The starting design was a 65-residue helical minibinder, modelled with its first two helices lying against a largely helical face of a bacterial CBS domain-containing protein.

The target's sequence: MESLKVKDYMNARPVTFDPDMSLSQALDKLLTAKQIGGPVINETKKVVGFLSEQDMIHKLLKVGYYCQDTHTVGECMRQDVLTVSPDDSIIELAEVMTGQKPKIYPVVDPETKRLMGVITRRDVLTAISNQIVDCFKHPV

The starting binder's sequence: SPEQEHPDRVIRIIFGLVATAVADGDYDALEMQRKARRALREEFGYSQEQIDRLQAEGEAEAAAY

A model of the two together, with the target as the first chain:
């Protein structure tokens, strides 16, 4: 069996944000979806940023009690976003995740740069756990 | 090539990712660790010493990143 691929284990319908969305709206979307972070996309669905649940909570604690919520996703998002491709190997991604802090990666089409999904460390662990025998029999 | 890809590399990567997840407080990853160790012993005939070595190597590689 060939290696496990990102596209086969990713969430193809993630919650996403736009830069003009308020932080309150973004947090509501993440909590409802039980998603730990999400990509920020523009009108052509290209990734322009990333906002984690931790980043949003940190920001809201700093401004929350005495501030009206006027902050937007665009003001708070990270713009240097690490992404992966749908045909990337799950095992190779697992190695990257041991050396990198992100627990969730946008999956983007390498040709168009459009968002295709998100993949989390939990998704990677689940994929490996469900295919444990194949991973050991068929190394990448 | 497949002949030059060593299953031990995949094993080390898996143990490294589990260690990273546990360090972040994701203790459910410990069950995957137990499953991997059991499979190596029972399905692939690795010795306890081999499994312990591969786990330690994977954890060290993860810590080096």
């Amino acid at each position: 069996m060939e290696s496990l691929k990102v596209k086969d284990y990713m969430n193809a319908r993630p919650v996403t944000f736009d830069p003009d969305m308020s932080l309150s709206q973004a947090l509501d979307k993440l909590l409802t979806a039980k998603q730990i972070g999400g990509p920020v996309i523009n009108e052509t669905k290209k990734v322009v940023g990333f906002l984690s649940e931790q980043d949003m909570i940190h920001k809201l604690l700093k401004v929350g009690y005495y501030c009206q919520d006027t902050h937007t996703v665009g003001e708070c998002m990270r713009q240097d976003v690490l992404t992966v491709s749908p045909d990337d190997s799950i095992i190779e991604l697992a190695e990257v995740m041991t050396g990198q802090k992100p627990k969730i990666y946008p999956v983007v089409d390498p040709e168009t740069k459009r968002l295709m999904g998100v993949i989390t460390r939990r998704d990677v662990l689940t994929a490996i756990s469900n295919q444990i025998v194949d991973c050991f029999k068929h190394p990448v | 090539s497949p002949e030059q890809e060593h299953p031990d590399r995949v094993i080390r990567i898996i143990f490294g990712l589990v260690a990273t997840a546990v360090a972040d407080g994701d203790y459910d990853a410990l069950e995957m660790q137990r499953k991997a160790r059991r499979a190596l012993r029972e399905e692939f005939g690795y010795s306890q010493e081999q499994i312990d070595r591969l786990q330690a190597e994977g954890e060290a590689e993860a810590a080096a990143y």

Every structure here was computed, and every verdict on binding is a prediction drawn from those models, with nothing measured.

Along the binder's first helix, Val10, Ile13, Ile14 and Leu17 covered a nonpolar patch that included the target's Ile91, Ala94, Met97, Leu125 and Ile128. From the second helix, Ala39, Leu40 and Phe44 gathered around the target's Phe136. Charges bordered this core: the binder's Arg9 paired with the target's Glu92 and Glu95, its Asp24 with Arg121, and its Asp26 and Asp28 with Arg122. Each variant made one mutation in the incumbent, the best binder so far, and was compared with it.

Introducing Leu17Met was predicted to lower binding. Leucine had sat in the first helix among the target's Ala94, Met97, Thr98, Arg121 and Leu125, and with methionine the binder could not be placed reliably. A branched side chain probably filled this hollow better than a longer, more flexible one. Leu17 stayed.

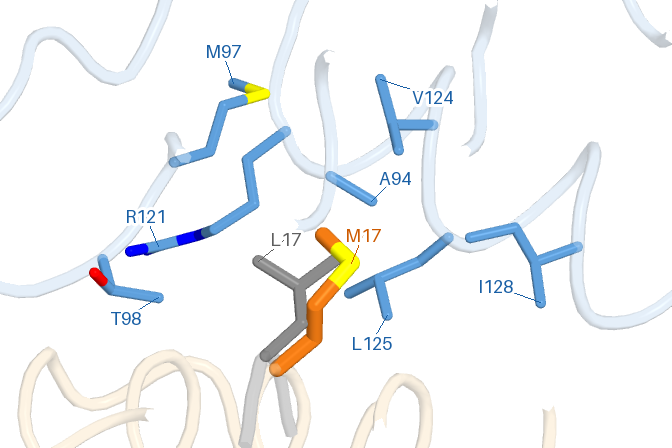
Leu17Met, with the old side chain in gray, the new one in orange and the target's residues in blue, including Ala94, Met97, Arg121 and Leu125. The close-ups each come from a single predicted structure, whose polar contacts are dashed; the text follows the consensus of the predictions, so the two can differ.

With Tyr65Asn, the binder was expected to hold the target far more avidly. The terminal tyrosine had simply rested on the target's Thr98. Asparagine kept that contact and hydrogen-bonded to Thr98 and to the backbone of Glu95 and Thr98, while the binder's Ala36 came against the target's Ile132. A small amide seemed well suited to this accessible backbone, and the variant became the incumbent.

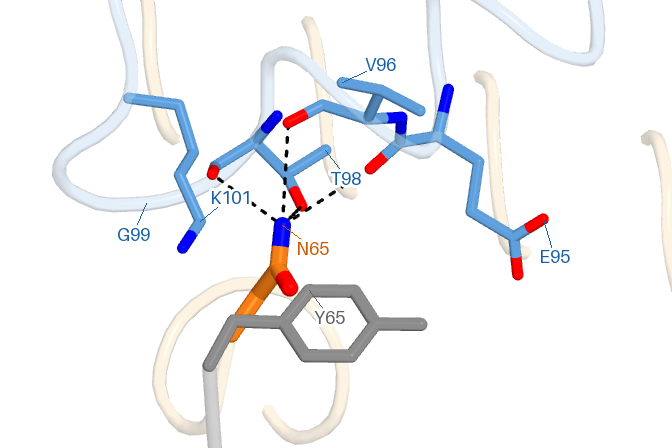
Tyr65Asn beside the target's Glu95, Val96, Thr98 and Gly99.

As far as predicted binding went, Lys35Ser was severely detrimental. Lysine had reached from the second helix to hydrogen-bond with the side chain and backbone of the target's Ser129. The variant gave no dependable model of the complex, but serine was plausibly too short to span that gap. The lysine was retained.

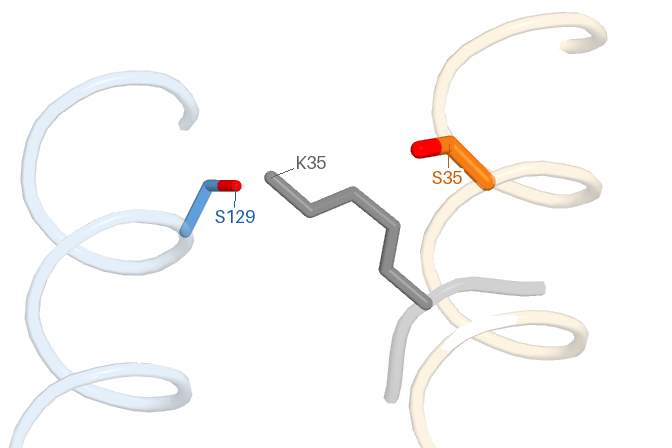
Lys35Ser opposite the target's Ser129.

The verdict on Ala62Gln was a probable impairment, and a large one. This alanine in the third helix had lain against the target's Thr98. With glutamine, the binder's placement became uncertain, perhaps because a space suited to a methyl group could not take a long polar side chain. The incumbent stood.

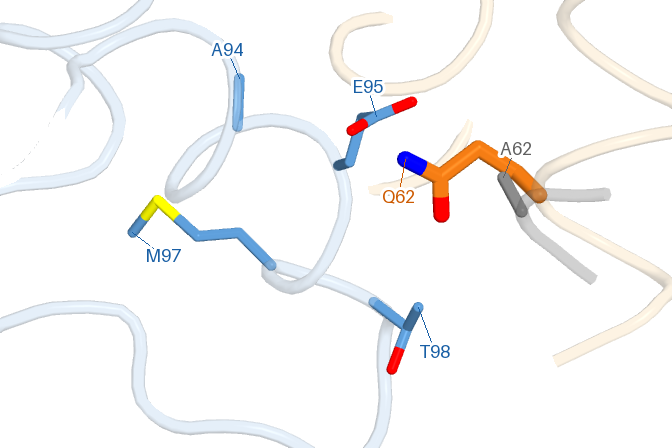
Ala62Gln with the target's Ala94, Glu95, Met97 and Thr98.

For modelled binding, Gly16Asn was very harmful. Glycine, in the first helix, had only grazed the target's Thr98, yet replacing it left no convincing arrangement of the two proteins. Its value may have been the close approach that having no side chain allows. Gly16 remained.

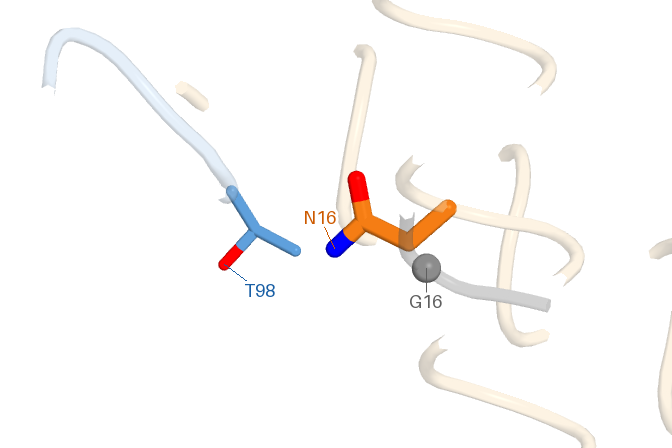
Gly16Asn near the target's Thr98.

Introducing Leu40Val was predicted to lower binding sharply. Leucine had been part of the second helix's cradle for the target's Phe136, and the valine variant could not be positioned with confidence. Valine is shorter and less comfortable in a helix, and either property could have hurt. The mutation was dropped.

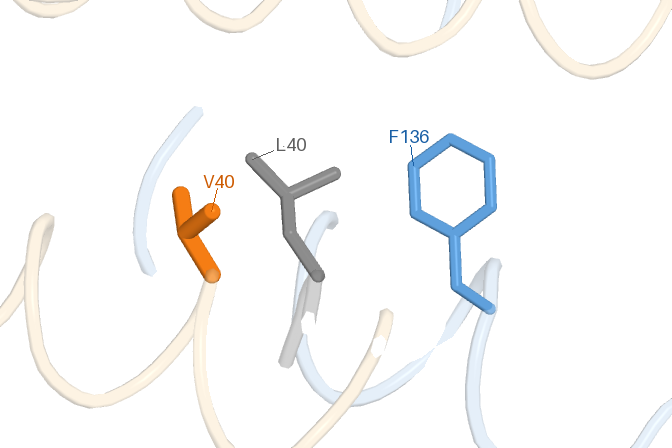
Leu40Val beside the target's Phe136.

With Asp24Tyr, the binder was expected to bind far less avidly. Aspartate, at the end of the first helix, had formed salt bridges with the target's Lys103 and Arg121. Tyrosine lay against those residues and hydrogen-bonded to Gln100, but offered no charge. The binder's Leu17 also lost the target's Met97 and Thr98, and its Ala21 lost Arg121. The new contacts, including the binder's Ala29 on the target's Leu125, apparently could not compensate, and Asp24 stayed.

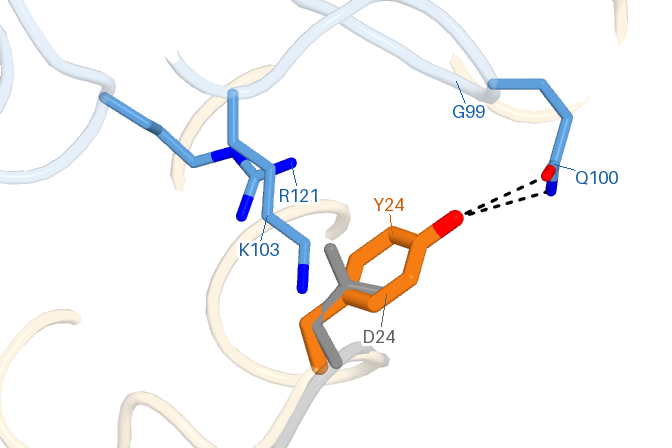
Asp24Tyr among the target's Gly99, Gln100, Lys103 and Arg121.

As far as computed binding went, Pro7Arg was beneficial. Proline, early in the first helix, had hardly reached the target's Phe136. Arginine lay against that residue and hydrogen-bonded to its backbone, while the binder's His6 met the target's Val140 and its Val10 joined in on Phe136. A long side chain ending in hydrogen-bond donors likely helped secure this end of the interface. The new incumbent carried Arg7 along with Asn65.

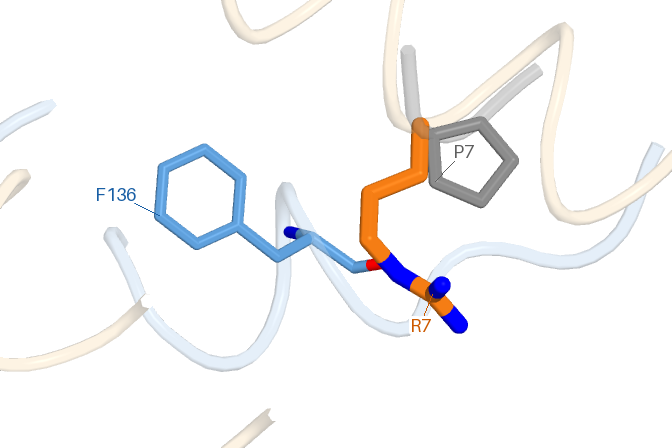
Pro7Arg next to the target's Phe136.

Val10Thr came out as a probable wash. Valine, in the first helix, had touched the target's Ile91, Cys135 and Phe136, whereas the similarly shaped but more polar threonine kept only Ile91. The binder's Asp28 also lost its salt bridge to the target's Arg122. New packing may have offset this, with the binder's Ile13 and Ile14 on the target's Ile91 and its Arg7 on Pro139. The incumbent kept valine.

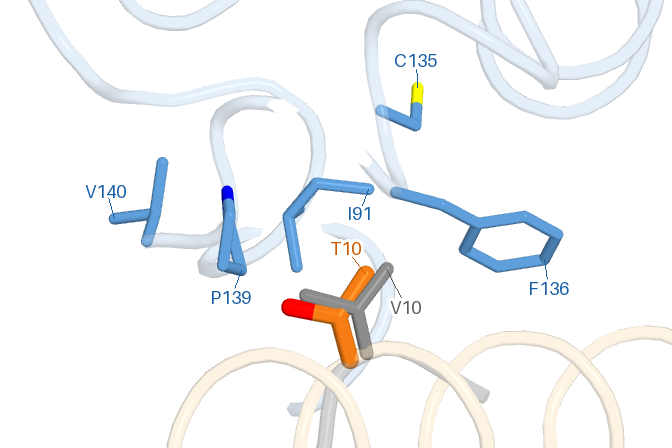
Val10Thr with the target's Ile91, Cys135, Phe136 and Pro139.

For predicted binding, Arg7Ala was very harmful. Alanine made no lasting contact, giving up the packing and backbone hydrogen bond at the target's Phe136, and the binder's His6, Lys35 and Ala36 lost contacts too. Since alanine suits a helix well, the earlier gain probably came from arginine's side chain more than from merely removing proline. Arg7 was kept.

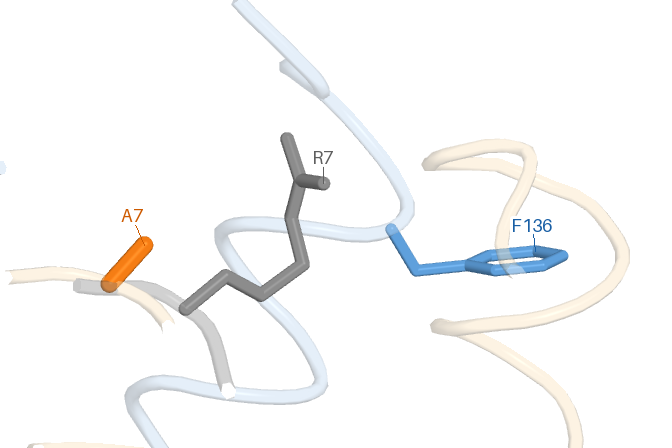
Arg7Ala next to the target's Phe136.

Introducing Ala21Leu lowered the computed binding. Alanine, late in the first helix, had rested on the target's Arg121, and leucine reached Leu125 as well. The binder's Thr20 also gained Arg121, but its Leu17 came away from the target's Ala94 and Met97. The extra bulk seemed to win local contact at the expense of the central patch, so Ala21 remained.

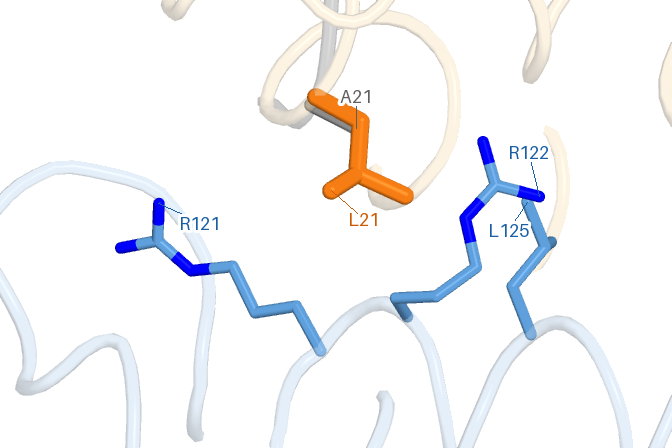
Ala21Leu facing the target's Arg121, Arg122 and Leu125.

With Asp24Glu, the binder was predicted to hold on much less avidly. Aspartate in this incumbent had both lain against the target's Arg121 and paired with its charge. Glutamate formed salt bridges with Arg121 and Lys103 but lost the packing. Those contacts hardly explained so large a drop, though the result suggested that length mattered as well as charge. Aspartate stayed.

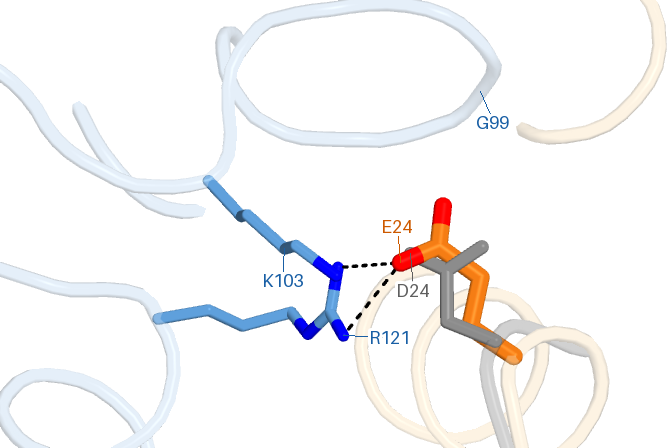
Asp24Glu with the target's Gly99, Lys103 and Arg121.

As far as modelled binding went, Ala21Trp was strongly detrimental. Where alanine had fitted against the target's Arg121, tryptophan yielded no trustworthy complex. Taken with the leucine result, this pointed to a cramped site where the penalty grew with the side chain. The incumbent was unchanged.

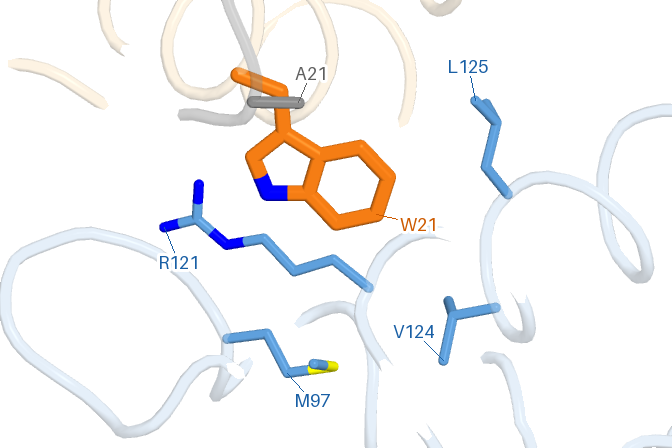
Ala21Trp near the target's Met97, Arg121, Val124 and Leu125.

The prediction for Asn65Ala was a major impairment. In this incumbent, the terminal asparagine had hydrogen-bonded to the target's Thr98 and to the backbone of Val96 and Thr98. Alanine only brushed Thr98, and the binder's His6, Arg7 and Leu17 also lost contacts. With both tyrosine and alanine trailing it, asparagine probably owed its advantage to its amide rather than to smallness alone. It was retained.

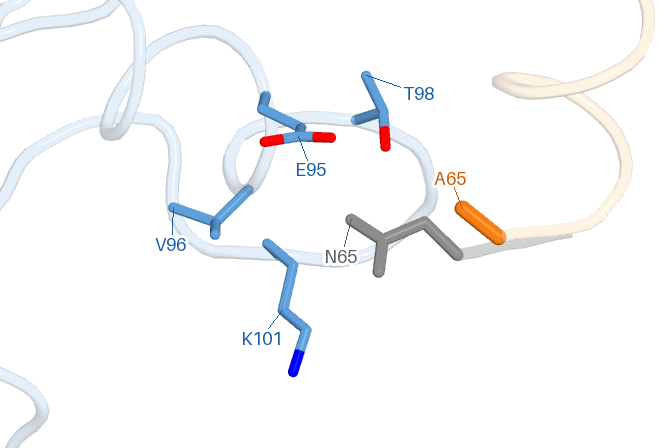
Asn65Ala beside the target's Glu95, Val96, Thr98 and Lys101.

For predicted binding, Phe44Leu was of little consequence. From the second helix, phenylalanine had touched the target's Val133, Phe136 and Lys137, and leucine kept Phe136 and Lys137 while the binder's Glu43 picked up Val133. The binder's Val10 traded the target's Phe136 for Pro139, and its His6 lost Val140. A sizeable nonpolar side chain seemed enough here, with or without a ring. With no clear gain, Phe44 stayed.

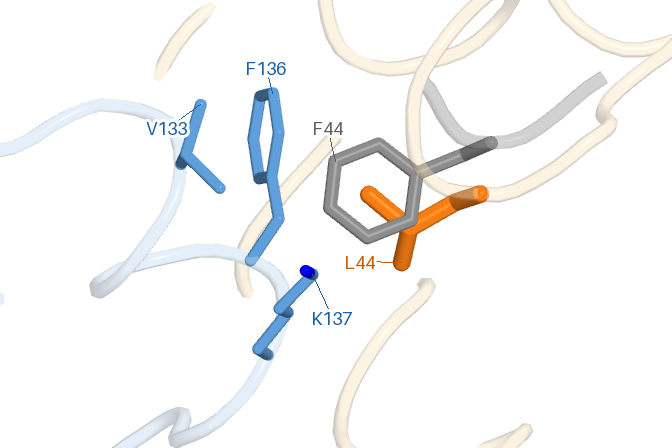
Phe44Leu with the target's Val133, Phe136 and Lys137.

Introducing Asp26Thr was predicted to reduce binding greatly. This loop aspartate had no persistent target contact in the incumbent. Threonine merely skimmed the target's Arg121 and Arg122, and the binder's His6 lost Val140, so the contacts left the size of the loss unexplained. Asp26 had paired with the target's Arg122 in the starting design, however, and a negative charge near those arginines may have mattered. The mutation was set aside.

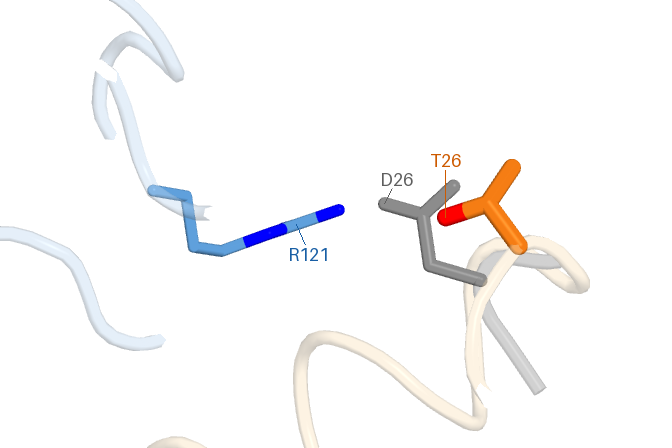
Asp26Thr near the target's Arg121.

With Thr20Val, the binder was expected to bind less avidly. Threonine, in the first helix, had touched the target's Thr98 and Gly99 and hydrogen-bonded to the Gly99 backbone. Valine kept only Thr98, while the binder's Ala62 and Asn65 lost contacts with that residue. Because valine has nearly the same shape, the missing hydroxyl was the likely cause. Thr20 remained.

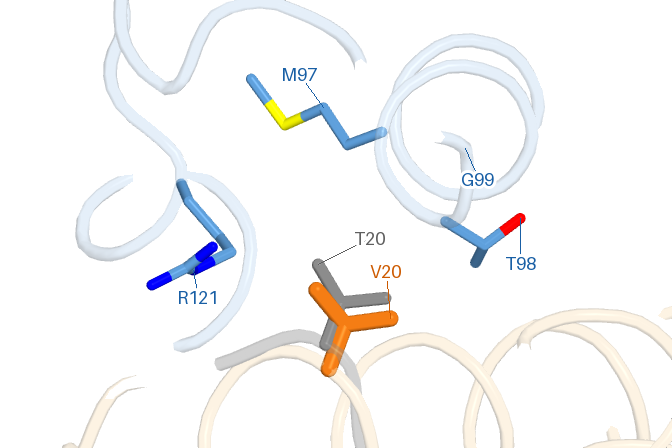
Thr20Val beside the target's Met97, Thr98, Gly99 and Arg121.

As far as computed binding went, Arg9Asn was highly detrimental. Arginine had extended from the first helix to form salt bridges with the target's Glu92 and Glu95. No reliable complex emerged with asparagine, which presumably lacked both the reach and the charge to engage that acidic patch. The incumbent held.

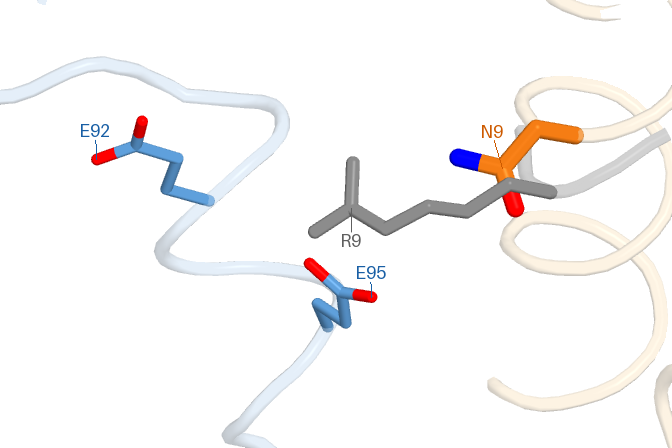
Arg9Asn opposite the target's Glu92 and Glu95.

The verdict on Met32Val was a probable improvement. Methionine had stretched from the second helix across the target's Leu125, Ile128 and Ser129, while valine touched only Leu125. The binder's Ile13 gained the target's Ile91, but its Leu17 lost Thr98 and its Asp28 lost the salt bridge to Arg122. The contacts offered no clear explanation, although a compact side chain may have let the helices settle more comfortably. This variant became the incumbent.

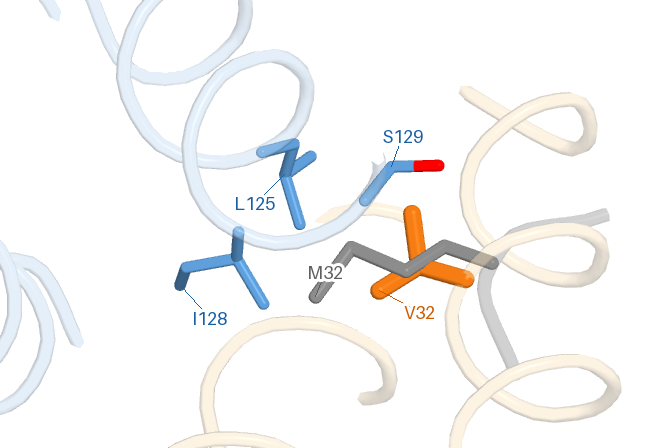
Met32Val facing the target's Leu125, Ile128 and Ser129.

The best design overall therefore carried Pro7Arg, Met32Val and Tyr65Asn. Its interface was modelled with confidence, and it was predicted to bind far better than the starting design.

Its sequence: SPEQEHRDRVIRIIFGLVATAVADGDYDALEVQRKARRALREEFGYSQEQIDRLQAEGEAEAAAN

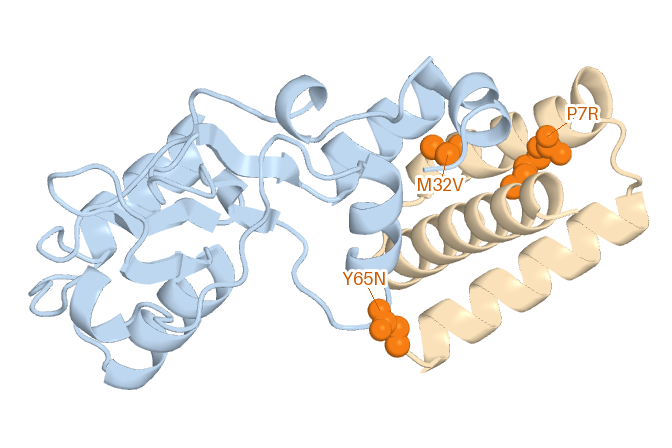
The whole final complex, with the target in pale blue, the binder in pale orange and the side chains from Pro7Arg, Met32Val and Tyr65Asn as orange spheres.

So what did this target want from a binder? The predictions favored a closely fitted nonpolar core, with the binder's Leu17 among the target's Ala94, Met97 and Leu125, and its Leu40 against Phe136. They preferred compact valine to methionine at binder position 32, and tolerated threonine at 10 and leucine at 44.

Around that core, they favored polar side chains able to reach the target's backbone: the binder's Arg7 to Phe136, Thr20 to Gly99, Lys35 to Ser129 and Asn65 to Thr98. They also favored complementary charges, with the binder's Arg9 facing the target's Glu92 and Glu95, and its Asp24 and Asp26 near the target's Lys103, Arg121 and Arg122.

The predictions argued against adding bulk at the binder's Gly16, Ala21 or Ala62, shortening its Arg7, Arg9 or Lys35, and removing the hydrogen-bonding groups of Thr20 or Asn65. Even conservative swaps were costly at its Leu17, Asp24 and Leu40, where the models appeared to favor a particular length and shape as well as a particular chemistry.